# Side-chain preferences at a minibinder interface with a Pedobacter protein

The target is a carboxypeptidase-like regulatory domain-containing protein from Pedobacter, and the sequence studied may represent a single domain. Its binding site is a surface of β-strands and adjoining loops, approached by a helical minibinder of 92 residues. All structures and outcomes described here come from computation, not measurement.

Target sequence: MNKVFTLLLILISSVVYAQKTGSVSGRIIQSKDKTPIDYASIAIKSLKDSSVIGASTTATDGKFVFKNLQPGTYRLYAAFLGLKNSTKDFTILADKTDVNLGDLV

Starting binder: SIIEFIRFLFSPEGRKRLPSGEMILAAMVVYVRVDGVDPDEFAKALFEELSKMGLDEEDLKRMVNAFLMRAKTGDKKYIREYVRLYDKLFNQ

In silico complex, binder last:
Amino acid sequence: MNKVFTLLLILISSVVYAQKTGSVSGRIIQSKDKTPIDYASIAIKSLKDSSVIGASTTATDGKFVFKNLQPGTYRLYAAFLGLKNSTKDFTILADKTDVNLGDLV
Amino acid sequence: SIIEFIRFLFSPEGRKRLPSGEMILAAMVVYVRVDGVDPDEFAKALFEELSKMGLDEEDLKRMVNAFLMRAKTGDKKYIREYVRLYDKLFNQ
Repeated sequence: MNKVFTLLLILISSVVYAQKTGSVSGRIIQSKDKTPIDYASIAIKSLKDSSVIGASTTATDGKFVFKNLQPGTYRLYAAFLGLKNSTKDFTILADKTDVNLGDLV
Repeated sequence: SIIEFIRFLFSPEGRKRLPSGEMILAAMVVYVRVDGVDPDEFAKALFEELSKMGLDEEDLKRMVNAFLMRAKTGDKKYIREYVRLYDKLFNQ
């Protein structure tokens, strides 16, 4: 295989490898009446190495979103004073990069 | 440990991953509530570690108190106070 073909294959491979990033979204609600919890504190950790990947505060409708997630397994933590802390595990797959956790209590 | 977590959050790597004061505040509040850490103990360590950075001491005390009050009361006004002081101290 000559050097021209090798270089062309490398270039084609680089285009095909456009990096996908994932996202996770959801909404924090109160279990009692299903109303959203605004200003809850949210963090996600990678289960692979326990590193903090992102953190945020929910909006007035209780929604959150984290973008730019690599494929992998994660744990979401939600905390709000006076309510039970909650966790939710989720997975970003290379062929299913956008995860909606729905309503979380 | 508390000290290792604070050092990560305010390290160049940690601040690249969590670039806003709101993000750092949320991470700290989750750590205290989920890992069962005493908010007063965390706040003391936070002040001690950050006072090594040559920051305005009065603004630093107010920022640490805003974290403490956010953690203890859950009141959203302390989010705004923390973020304002964080931006003053770390983002011109």

In the starting model, binder helix 3 lies across target Ser41, Ala43, Ala55 and Tyr77. The binder's N-terminal region meets target Val52 and Gly54, while helices 5 and 6 reach target Tyr39. Each step applies substitutions to the baseline, the best design so far. Residues belong to the binder unless assigned to the target.

## Helix 3 and its flanks

In step 1, Phe5→Leu, Ala26→His and Ala71→Trp are predicted to make binding far looser. Ala26 originally sits against target Ala55 and Ser56, Phe5 rests on target Val52, and Ala71 grazes target Leu81. The variant cannot be placed reliably. A histidine ring may not fit where a methyl group meets the strand, although the other substitutions could contribute.

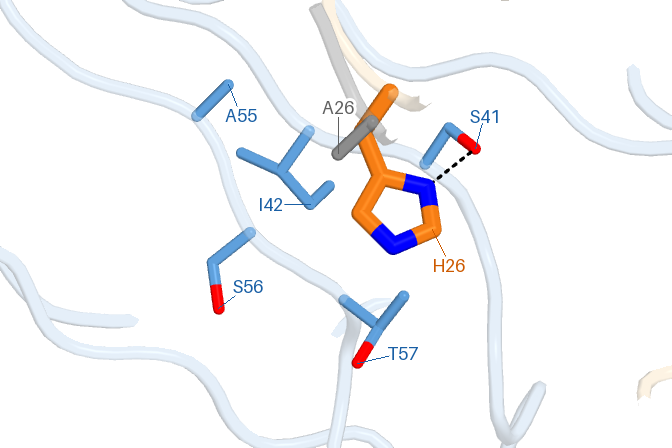
Ala26→His near target Ser41, Ala55 and Ser56, with the old side chain in gray, the new one in orange and target residues in blue. The close-ups each come from a single predicted structure, whose polar contacts are dashed; only those that persist from model to model count as bonds in the text.

Step 2, Glu22→Tyr with Ala26→Thr, seems strongly unfavorable to predicted binding. Glu22 lies against target Thr57 in the baseline, but the variant has no dependable binding geometry. Crowding by the β-branched threonine and loss of the glutamate are both plausible causes.

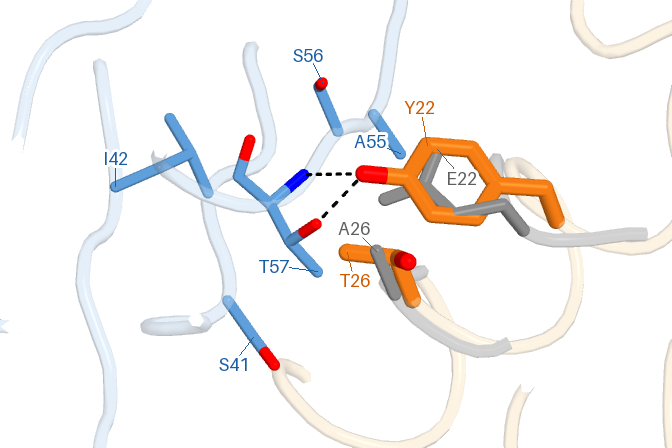
Ala26→Thr and Glu22→Tyr beside target Ala55, Ser56 and Thr57.

Step 3 introduces Glu22→Val, Arg70→Leu and Lys72→Asp, and modelled binding is impaired. Leucine cannot reproduce the hydrogen bonds from Arg70 to target Ser41 and the backbone of target Tyr39, and it finds no lasting contact. Val22 only brushes target Thr57, while position 72 remains marginal to target Leu81. These losses apparently outweigh new packing of Ala26 against target Ser41.

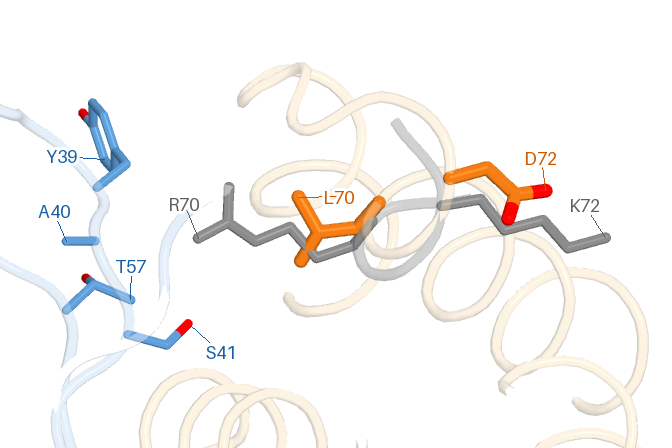
Arg70→Leu and Lys72→Asp, shown with target Tyr39, Ala40 and Ser41.

The calculation places step 4, Phe5→Trp with Leu18→Val, far below the baseline. Phe5 and Leu18 originally meet target Val52 and Gly54, respectively, and no trustworthy complex emerges after their replacement. Glycine leaves the target backbone exposed, and valine may be too short to cover it.

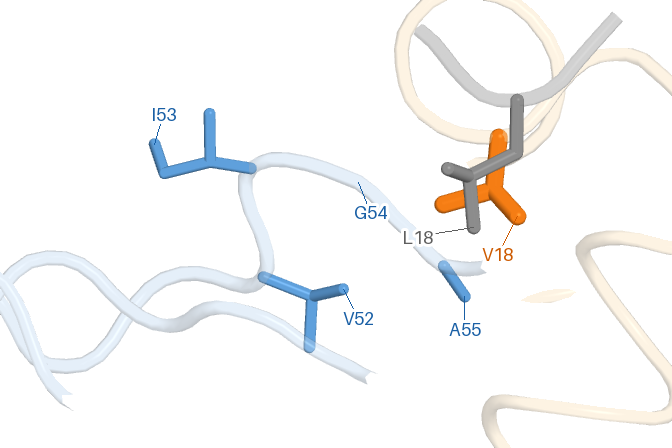
Leu18→Val beside target Val52, Ile53, Gly54 and Ala55.

With Glu22→Leu and Ala26→Leu in step 5, the binder is expected to hold the target far more loosely. Its position is uncertain, so the new contacts are unknown. The result again suggests limited room opposite target Ala55 and Ser56, even for a hydrophobic side chain.

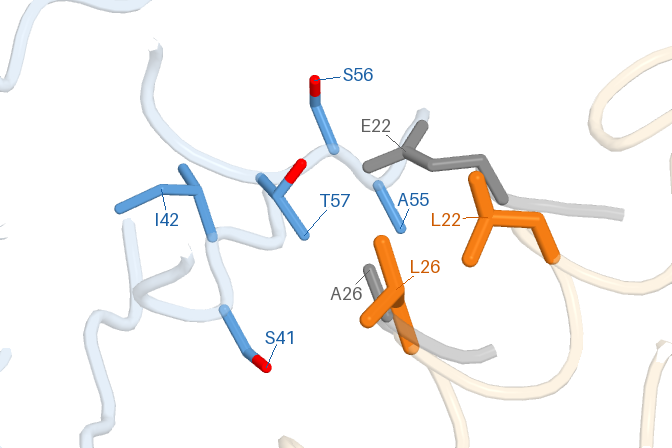
Ala26→Leu and Glu22→Leu near target Ala55, Ser56 and Thr57.

Step 6, Val30→Ala with Lys76→Met, appears highly unfavorable in the prediction. Val30 normally nestles among target Ser41, Ile42, Ala43 and Tyr77, while Lys76 lies against target Tyr39. Alanine would probably underfill the central patch, but no reliable pose is available to confirm this.

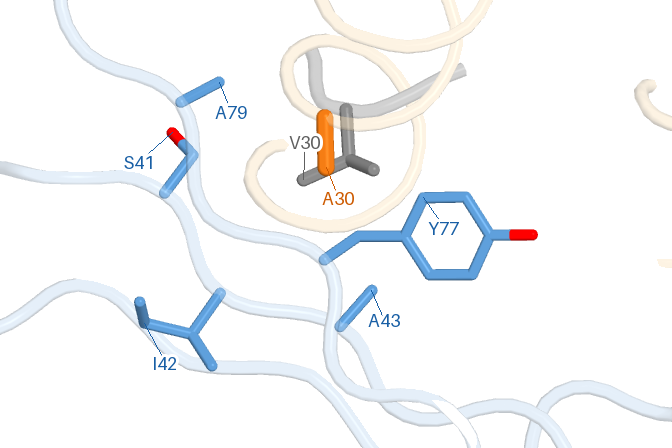
Val30→Ala among target Ser41, Ile42, Ala43 and Tyr77.

## The surface around target Val52

Step 7 introduces Phe8→Trp, Ser20→Glu and Ala27→Met, and predicted binding is enhanced. Phe8 has no persistent target contact, whereas Trp8 reaches target Val52. Ala27 merely grazes target Ala55, whereas Met27 rests on target Ala43 and Val52. Position 20 stays out of steady contact.

Elsewhere, Arg17 exchanges a hydrogen bond to target Ser51 for packing against target Val52, and Arg33 gains a hydrogen bond to the backbone of target Phe80. Fuller burial of hydrophobic surface is a reasonable explanation, though no single substitution can be credited. All three enter the baseline.

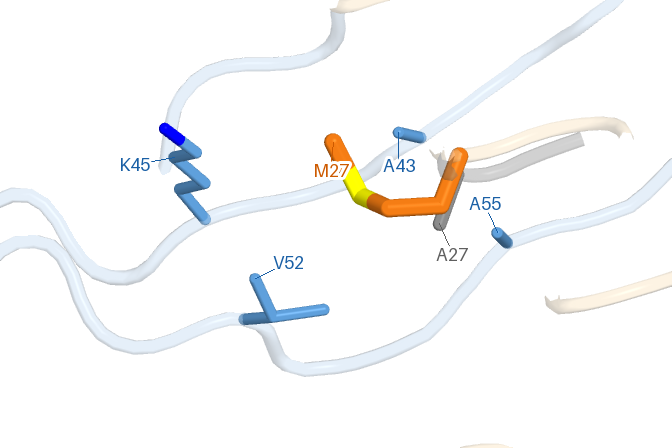
Ala27→Met with target Ala43, Lys45, Val52 and Ala55.

Step 8, Leu18→Phe with Ile79→Leu, is computed to fall far below this new baseline. Leu18 covers target Val52, Gly54 and Ala55, and Ile79 contacts target Tyr39. Both replacements remain hydrophobic, yet the variant has no well-defined placement, suggesting that shape matters at one or both positions.

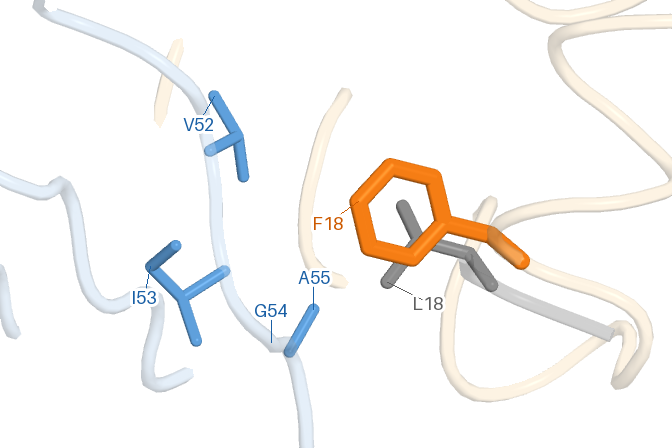
Leu18→Phe beside target Val52, Gly54 and Ala55.

## Helix 3 across the central strands

Val30→Ala and Arg33→Ser in step 9 give far looser predicted binding. Ala30 only skims the patch that valine fills. Ser33 gives up the arginine's packing against target Ala79 and Leu81, along with its hydrogen bond to the target Phe80 backbone. Ala26 trades target Ala55 for target Ser41, and Arg17 loses its packing against target Val52, so the disturbance seems to spread.

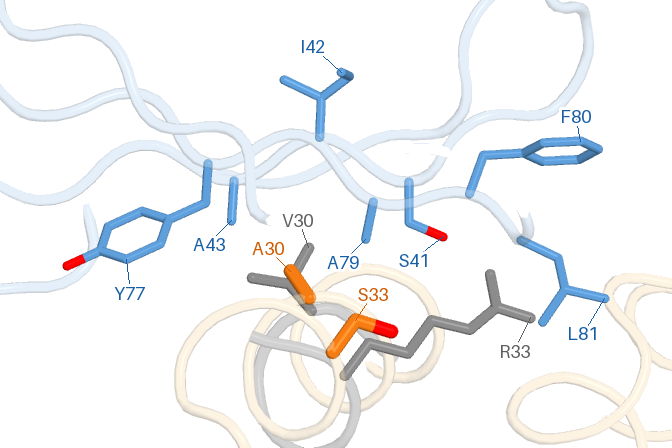
Val30→Ala and Arg33→Ser with target Ala43, Tyr77, Ala79 and Leu81.

In step 10, Val30→Thr with Arg33→Asn seems inconsequential for predicted binding. Threonine, close to valine in shape, keeps the same target partners. Asn33 makes only glancing contact with target Ala79 and Asn85, but new interactions may compensate: Asp35 forms a salt bridge with target Lys45, Val34 meets target Ala79, and Ala26 meets target Ser41. Comparison with step 9 suggests that filling position 30 matters more than retaining Arg33. The baseline is unchanged.

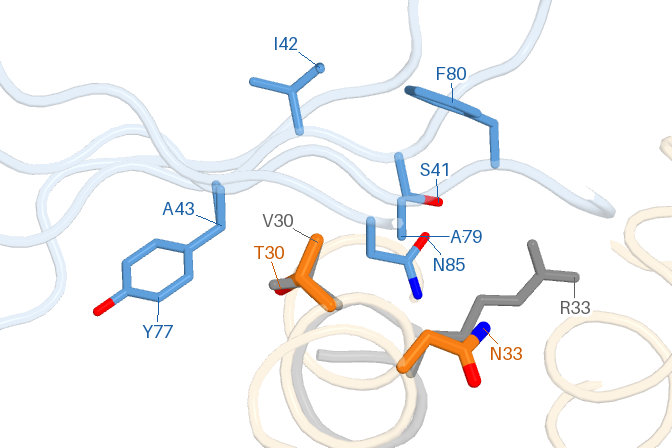
Val30→Thr and Arg33→Asn with target Ser41, Tyr77, Ala79 and Asn85.

Step 11 introduces Arg17→Asn, Val30→Leu and Arg70→Glu, and modelled binding is severely impaired. The substitutions remove arginines that hydrogen-bond to target Val52, Tyr39 and Ser41, and leucine may fit poorly in the space valine occupies. Without a credible pose, the contacts cannot distinguish these explanations.

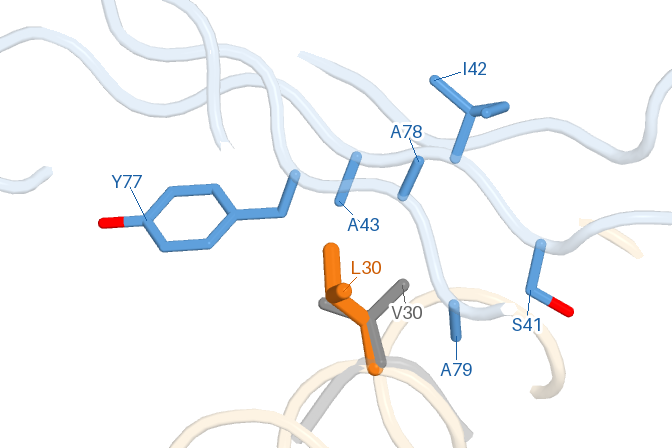
Val30→Leu, laid onto the earlier design's pose, among target Ser41, Ala43 and Tyr77.

The calculation puts step 12, Glu22→Asp with Ala26→Asn, far beneath the baseline. In the current baseline, Glu22 lies against target Ser56 and Thr57 and hydrogen-bonds to the latter's side chain and backbone. The shorter aspartate loses these contacts. Asn26 does form hydrogen bonds to target Ser41 and the target Ser56 backbone, but they apparently cannot offset that loss or the cost of burying a larger polar group.

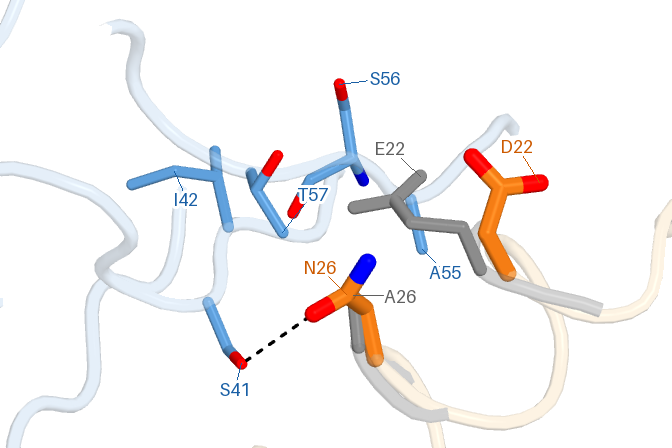
Ala26→Asn and Glu22→Asp near target Ser41, Ser56 and Thr57.

## Target Tyr39 and the loop at target Leu81

With Glu22→Arg, Val29→Arg and Ile79→Val in step 13, binding is expected to be much looser. The original residues meet target Thr57, Ser41 and Tyr39, respectively, and the variant cannot be positioned with confidence. The arginines may be too bulky for the strand surface, while valine offers less surface to the tyrosine.

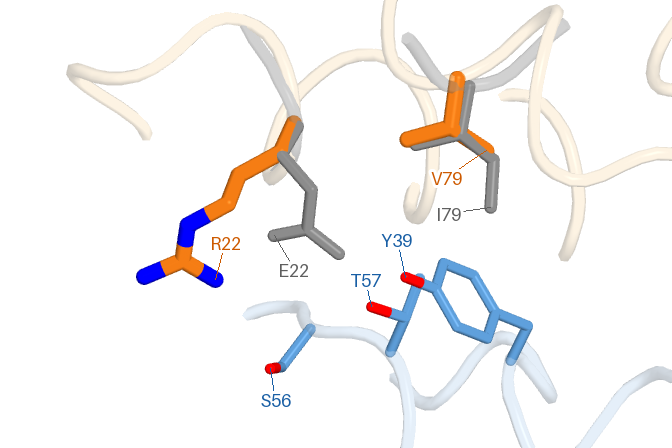
Glu22→Arg and Ile79→Val with target Tyr39, Ser56 and Thr57.

Step 14, Arg70→Trp with Lys76→His, appears favorable to predicted binding. Trp70 replaces the arginine's hydrogen bonds with packing against target Tyr39, and His76 preserves the lysine's contact with that residue. Ala26 also gains contact with target Ser41, and Met27 with target Ala55. Rigid rings may complement the tyrosine better than flexible charged chains, although their separate contributions are unknown. Both substitutions are carried forward.

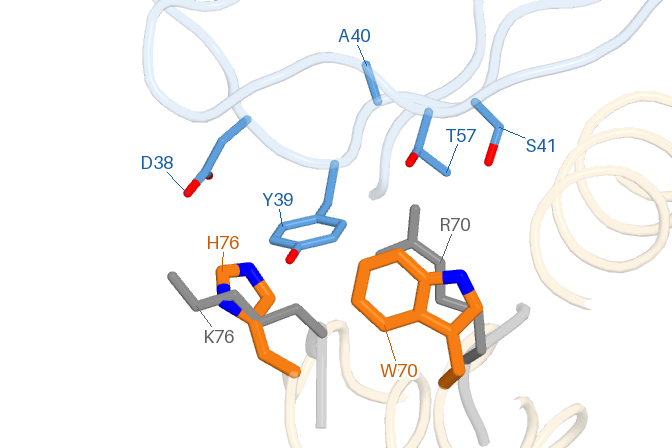
Arg70→Trp and Lys76→His around target Asp38, Tyr39 and Ser41.

Step 15 introduces Arg17→Gln, Arg33→Asp and Trp70→Leu, and a large impairment is predicted. Gln17 hydrogen-bonds to the target Ile53 backbone but lacks the arginine's packing against target Val52 and Ile53. Asp33 retains target Ala79 and Asn85 while losing target Leu81, and Leu70 no longer engages target Tyr39. The decline probably reflects thinner packing in several regions at once.

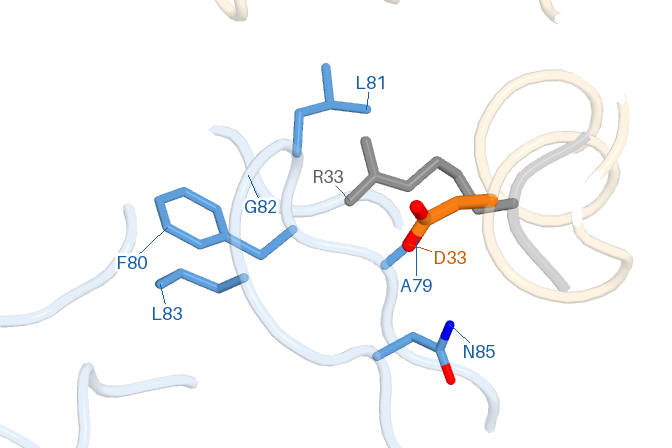
Arg33→Asp beside target Ala79, Leu81 and Asn85.

Step 16, Val29→Ile with Met53→Tyr, is computed to be about level with the baseline. Ile29 rests on target Ser41 as valine does, and binder position 53 has no sustained target contact in either form. The extra carbon at position 29 seems tolerated, but neither substitution is retained.

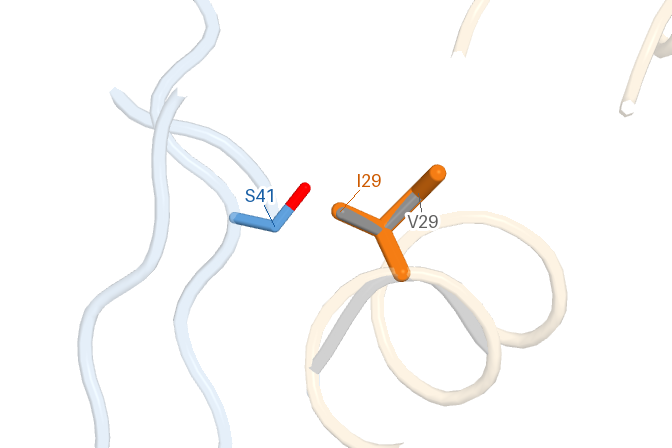
Val29→Ile next to target Ser41.

With Arg62→Lys and Gly74→Thr in step 17, the variant is predicted to bind much like the baseline. Position 62 makes no stable target contact before or after. Thr74 settles against target Phe80 and Leu81, where glycine only grazes the leucine. The contacts do not explain why this brings no gain, and the baseline stands.

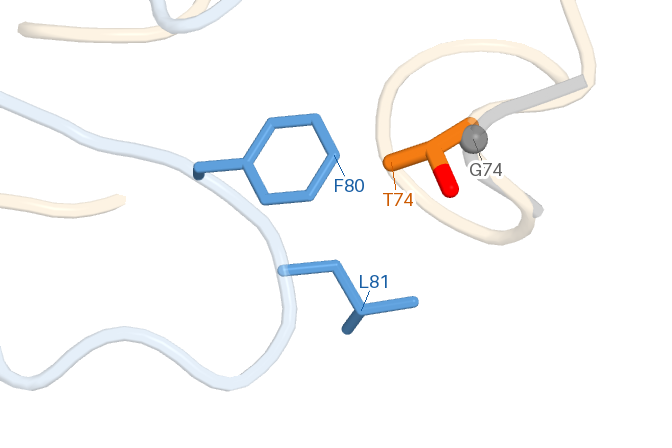
Gly74→Thr beside target Phe80 and Leu81.

## The interface as a whole

The best design is that of step 14, which carries Phe8→Trp, Ser20→Glu, Ala27→Met, Arg70→Trp and Lys76→His. Its interface is modelled with confidence, and its predicted binding is far better than that of the starting binder.

Final binder: SIIEFIRWLFSPEGRKRLPEGEMILAMMVVYVRVDGVDPDEFAKALFEELSKMGLDEEDLKRMVNAFLMWAKTGDHKYIREYVRLYDKLFNQ

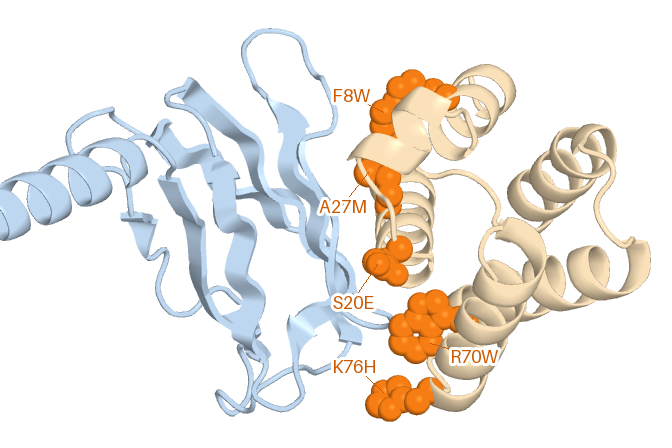
The final complex, with the target in pale blue, the binder in pale orange and side chains that differ from the start as orange spheres.

The predictions favor a closely fitted helix 3 with hydrophobic packing on both flanks, although each positional preference is inferred from combined substitutions. On helix 3, they favor a glutamate at position 22 that reaches target Thr57, a small alanine at 26, and a valine-shaped residue at 30, where threonine is also tolerated. Valine or isoleucine suits position 29. Arg33 and Val34 extend the interface toward target Leu81 and Tyr77, though asparagine at 33 is tolerated alongside Thr30.

On one flank, the favored arrangement covers target Val52 with Trp8, Leu18, Met27 and the long side chain of Arg17. On the other, the rings of Trp70 and His76 join Ile79 around target Tyr39. The predictions argue against enlarging position 26, replacing Glu22, reshaping Leu18, shortening Arg17, placing alanine or leucine at 30, or placing leucine or glutamate at 70.